Client: How does a binder cover a greasy patch of methionines and valines while also satisfying the charged and polar groups around it? That is the problem posed by this site on a phage tail assembly protein from Eubacterium.

The target sequence is: MSKIIDITNKLAFEDNPRLKIKDTELEIDATAENMLKVMGLVSDRPTAKDVEELCKIIFTDDSKEKLSKMKLSFSDYQKVVMAAVELASGNDDADKNSGE

The starting minibinder, 78 residues long, is: DENETPEERATKASLLRRHIILTLMLAKGAANYLEDLLSGGADITPAQAAEIREAAREWFREADKLIAKYDRRFGPFN

Consultant: This design meets the site with two helices. All structures and binding effects here come from computer modelling, not measurement. Each trial mutates the best binder so far, the incumbent, and is judged against it.

Client: Take D36E first. In the binder's first helix, D36 forms a salt bridge with target R45.

Consultant: The mutation is predicted to be neutral, so the start remains the incumbent. The longer glutamate loses the bridge and only grazes target T47, suggesting that this charge pair is dispensable by itself.

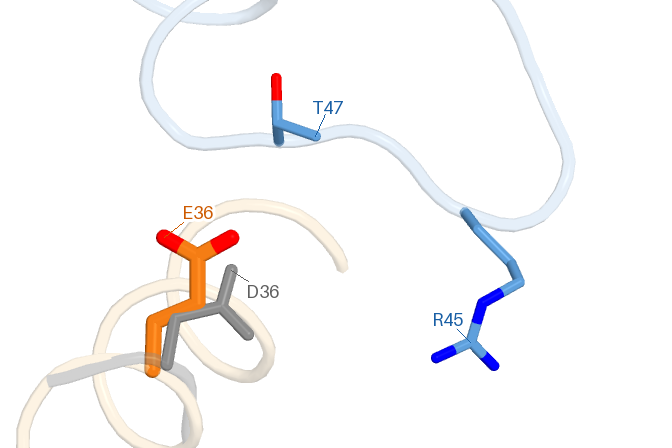
D36E is shown near target R45 and T47, with the old side chain gray, the new one orange and target residues blue. In every panel, a dashed line is a polar contact in that particular model; a bond that most other predictions lack is treated as absent in the text.

Client: What about H19L? This first-helix histidine lies against target V85, E86, S89 and N91, and hydrogen-bonds to N91.

Consultant: It is strongly disfavored by the calculation, and no reliable binding arrangement emerges. Leucine's side chain cannot hydrogen-bond, which may matter, but there are no trustworthy contacts to inspect.

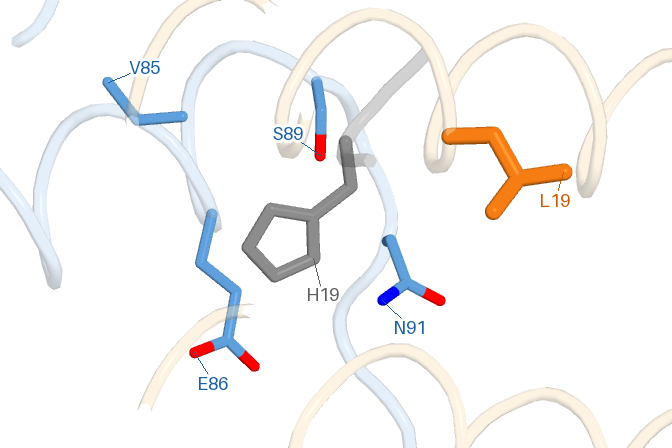
H19L is overlaid on the earlier design's pose beside target V85, E86, S89 and N91.

Client: And H19W, which sets a larger ring against those same residues?

Consultant: Tryptophan is predicted to be damaging, though less so than leucine. It touches target V85, E86 and N91 but lacks histidine's hydrogen bond, and binder L15 and L16 stop packing against N91. Its bulk probably disturbs the local fit.

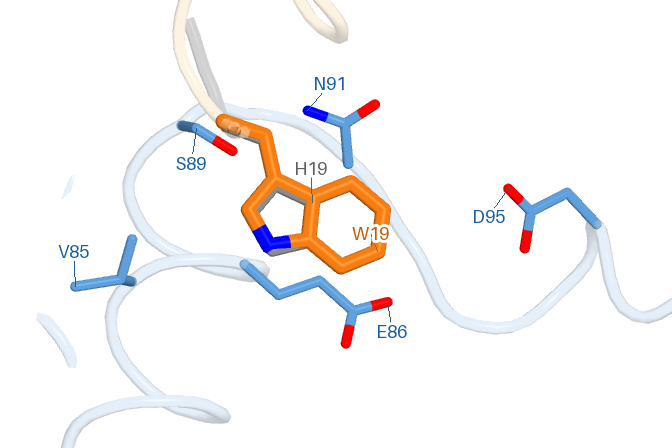
H19W appears with target V85, E86, S89, N91 and D95.

Client: In the second helix, R73 pairs with target D93 and D95. What does R73H do?

Consultant: The calculation finds it neutral, and the incumbent stands. Histidine makes no lasting contact with the target, so those salt bridges seem to add little, as is common where water competes for charged groups.

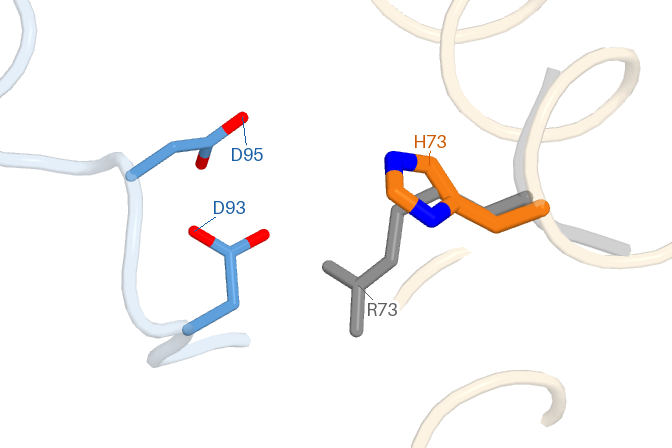
R73H is shown with target D93 and D95.

Client: I21K puts a charge in the first helix, where isoleucine rests on target M39 and V42.

Consultant: That is predicted to be tolerated, without earning a place in the design. Lysine keeps the M39 contact and loses V42. Its hydrocarbon stem may partly substitute for isoleucine.

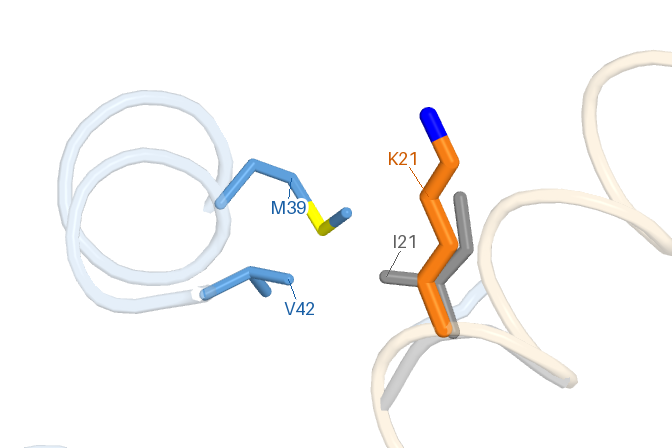
I21K is drawn beside target M39 and V42.

Client: How do L16M and G29E fare together? In the first helix, L16 touches target N91, while G29 just brushes target P46, T47, A48 and V51.

Consultant: The pair is predicted to be severely deleterious, and the binder cannot be placed with confidence. Forcing a charged glutamate into a tight, largely nonpolar spot is a plausible cause, but the trial does not separate the mutations.

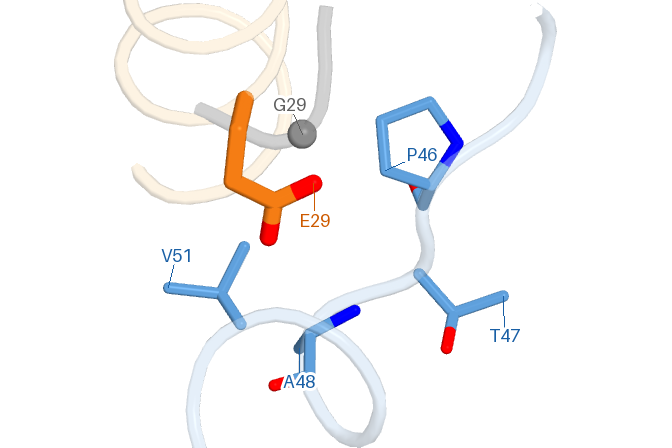
G29E is shown among target P46, T47, A48 and V51.

Client: K69Y replaces a second-helix lysine that forms a salt bridge with target D95.

Consultant: The predicted effect is neutral, so lysine stays. Tyrosine hydrogen-bonds to target D93 and lies against D93, D95 and K96. These new contacts may simply offset the lost charge pairing.

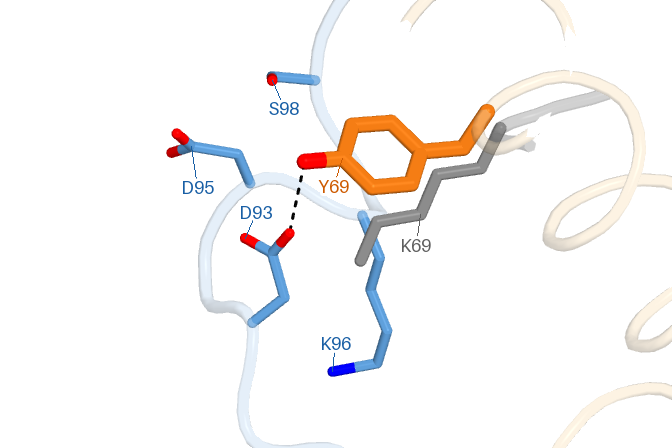
K69Y appears with target D93, D95, K96 and S98.

Client: What of N32Y? In the first helix, N32 leans on target R45 and hydrogen-bonds to the backbone of target P46.

Consultant: It is predicted to be tolerated, leaving the incumbent unchanged. The ring rests against both residues, and that packing perhaps compensates for the missing hydrogen bond.

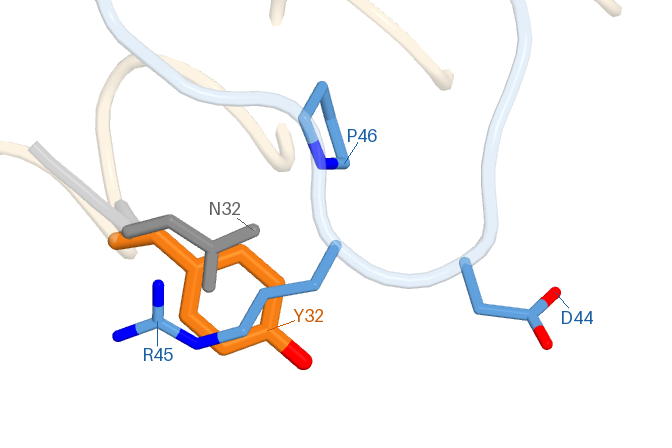
N32Y is shown beside target D44, R45 and P46.

Client: Consider L16A with E35R. Binder L16 contacts target N91, and E35, also in the first helix, forms a salt bridge with target R45.

Consultant: Together they are neutral in the calculation and are not kept. Alanine hardly reaches N91, and the new arginine puts a positive charge near R45. Neither original contact appears essential.

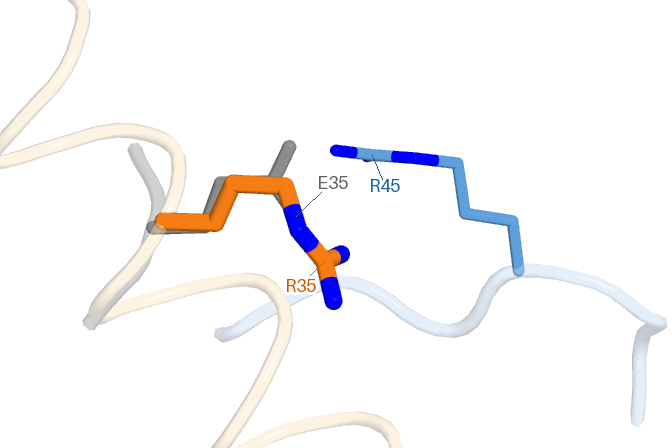
E35R is drawn with target R45.

Client: And G29Y alone, at the glycine that skims target P46, T47, A48 and V51?

Consultant: The calculation disfavors it. Tyrosine packs against all of those and reaches target F74 and Q78, but binder H19, M25 and Y33 lose their respective contacts with target V85, L54 and A48. Glycine probably lets the helix sit close, which would also fit the result with glutamate.

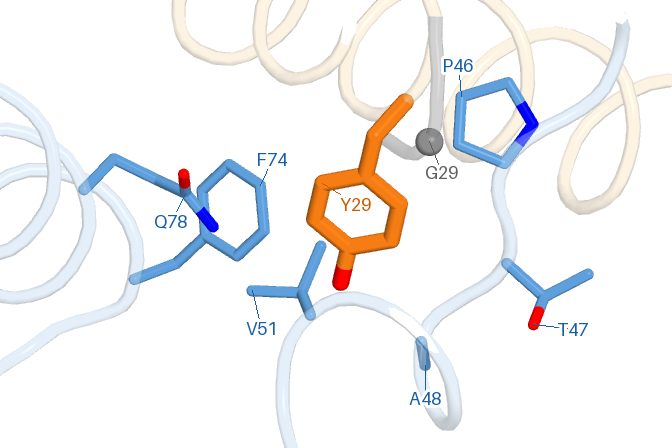
G29Y is shown with target P46, T47, A48, V51, F74 and Q78.

Client: What about R18T with K65R? In the first helix, R18 lies against target M39 and S89; in the second, K65 has no persistent partner.

Consultant: The combination is predicted to be advantageous and becomes the incumbent. Threonine retains only the S89 contact, while R65 forms a salt bridge with target D93. Either the smaller residue at 18 or the new charge pair could be responsible.

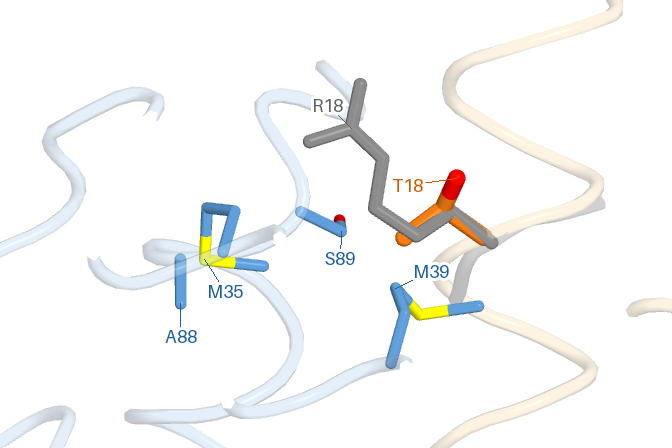
R18T appears beside target M35, M39, A88 and S89.

Client: On that background, A55T changes a second-helix alanine that touches target F74.

Consultant: This is favored by the calculation and is carried forward. Threonine contacts both F74 and Q78 of the target. Binder T23 and L26 also meet target M82, and binder Y33 meets F74, so the modest extra bulk may help the surfaces settle together.

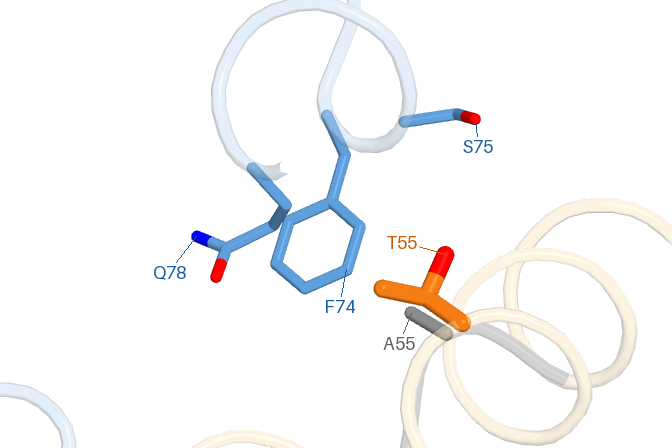
A55T is shown with target F74, S75 and Q78.

Client: How about H19I with W59Q? In the incumbent, H19 touches target E86, S89 and N91, still hydrogen-bonding to N91. Second-helix W59 covers target Q78, K79 and M82.

Consultant: They are predicted to be highly damaging, and the binder shifts position. Isoleucine contacts target V85 and E86 but not N91, while glutamine scarcely reaches the tryptophan's former partners. The earlier histidine replacements make H19I a suspect, though W59Q may contribute.

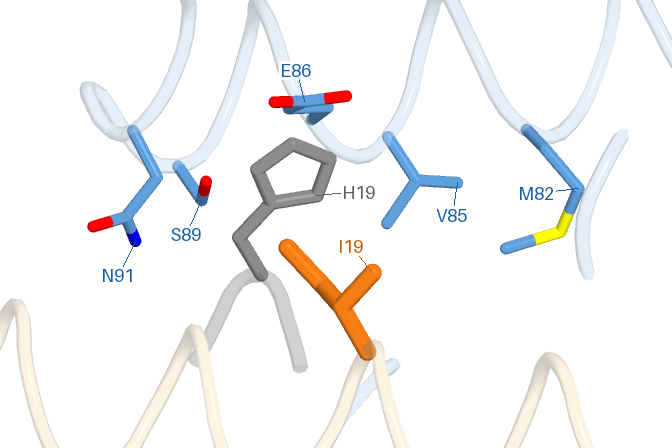
H19I is drawn with target M82, V85, E86, S89 and N91.

Client: H19R on its own puts a positive charge where histidine meets target E86, S89 and N91.

Consultant: The calculation strongly disfavors it. Arginine gains a salt bridge with E86 and still touches S89, but it loses N91, as do binder L15 and L16. Histidine's compact shape and hydrogen bond apparently matter more than a charge pair.

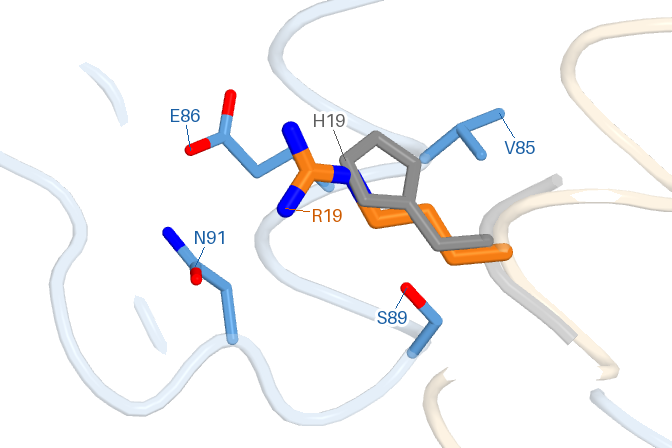
H19R is shown against target V85, E86, S89 and N91.

Client: What happens with N32F and D36G? Binder N32 touches target R45 and bonds to the P46 backbone, while binder D36 pairs with R45.

Consultant: A large deleterious effect is predicted. Phenylalanine lies against R45 and P46 without the hydrogen bond, and glycine has no stable contact. Each polar interaction is expendable in an earlier trial, so losing both may be too much, or glycine may destabilize the helix. The contacts do not settle which.

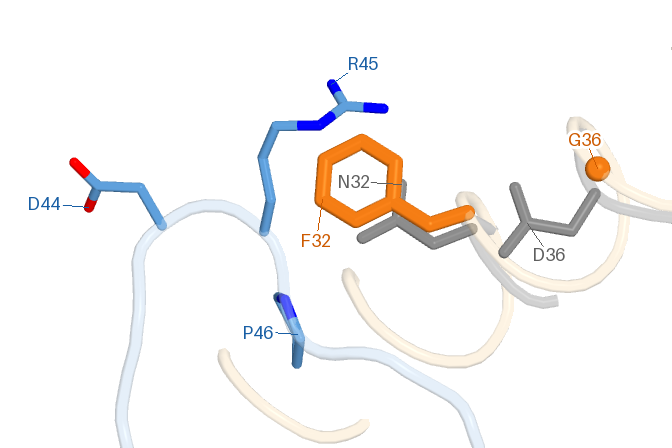
N32F and D36G appear with target D44, R45 and P46.

Client: And W59T, replacing the large ring that lies over target Q78, K79 and M82?

Consultant: Threonine is predicted to be beneficial and joins the incumbent. It keeps the M82 contact and hydrogen-bonds to Q78, which also bonds to the backbone of binder L26. Binder A30 now reaches target F74, and binder H19 regains target V85. A short polar side chain probably allows a closer fit around Q78; the longer glutamine, seen only alongside H19I, makes no such bond.

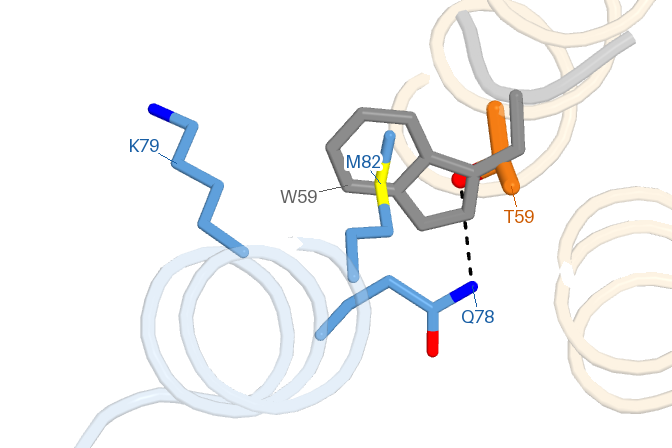
W59T is shown with target Q78, K79 and M82.

Client: Which design comes out best overall?

Consultant: The one carrying R18T, A55T, W59T and K65R. It is strongly favored over the start by the calculation, and its interface is predicted with confidence.

Its sequence is: DENETPEERATKASLLRTHIILTLMLAKGAANYLEDLLSGGADITPAQAAEIRETARETFREADRLIAKYDRRFGPFN

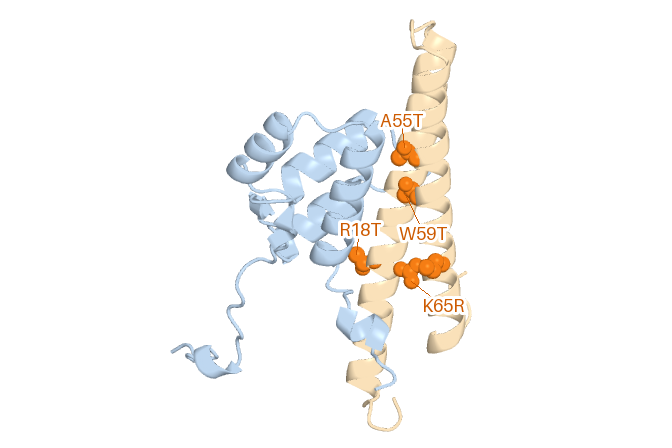
The whole final complex shows the target in pale blue and the binder in pale orange, with side chains that differ from the start as orange spheres.

Client: So what does this target want from a binder?

Consultant: The modelled core is nonpolar: binder L22, M25 and L26 cover a surface that includes target V38, M39, L41, V51, V81 and V85, although no trial varies those positions. Beside it, the predictions favor histidine at 19, bonded to target N91, and glycine at 29, where the helix passes close to the target. They also favor threonines at 55 and 59, against target F74, Q78 and M82. Binder T18 and R65 are favored only as a pair, and R65 ends up near target K96 without its D93 bridge, so its role is uncertain.

Binder positions 21, 69 and 73 look more forgiving, and individual salt bridges often count for little. The predictions argue against replacing H19, adding bulk at 29, or combining phenylalanine at 32 with glycine at 36 next to target R45 and P46.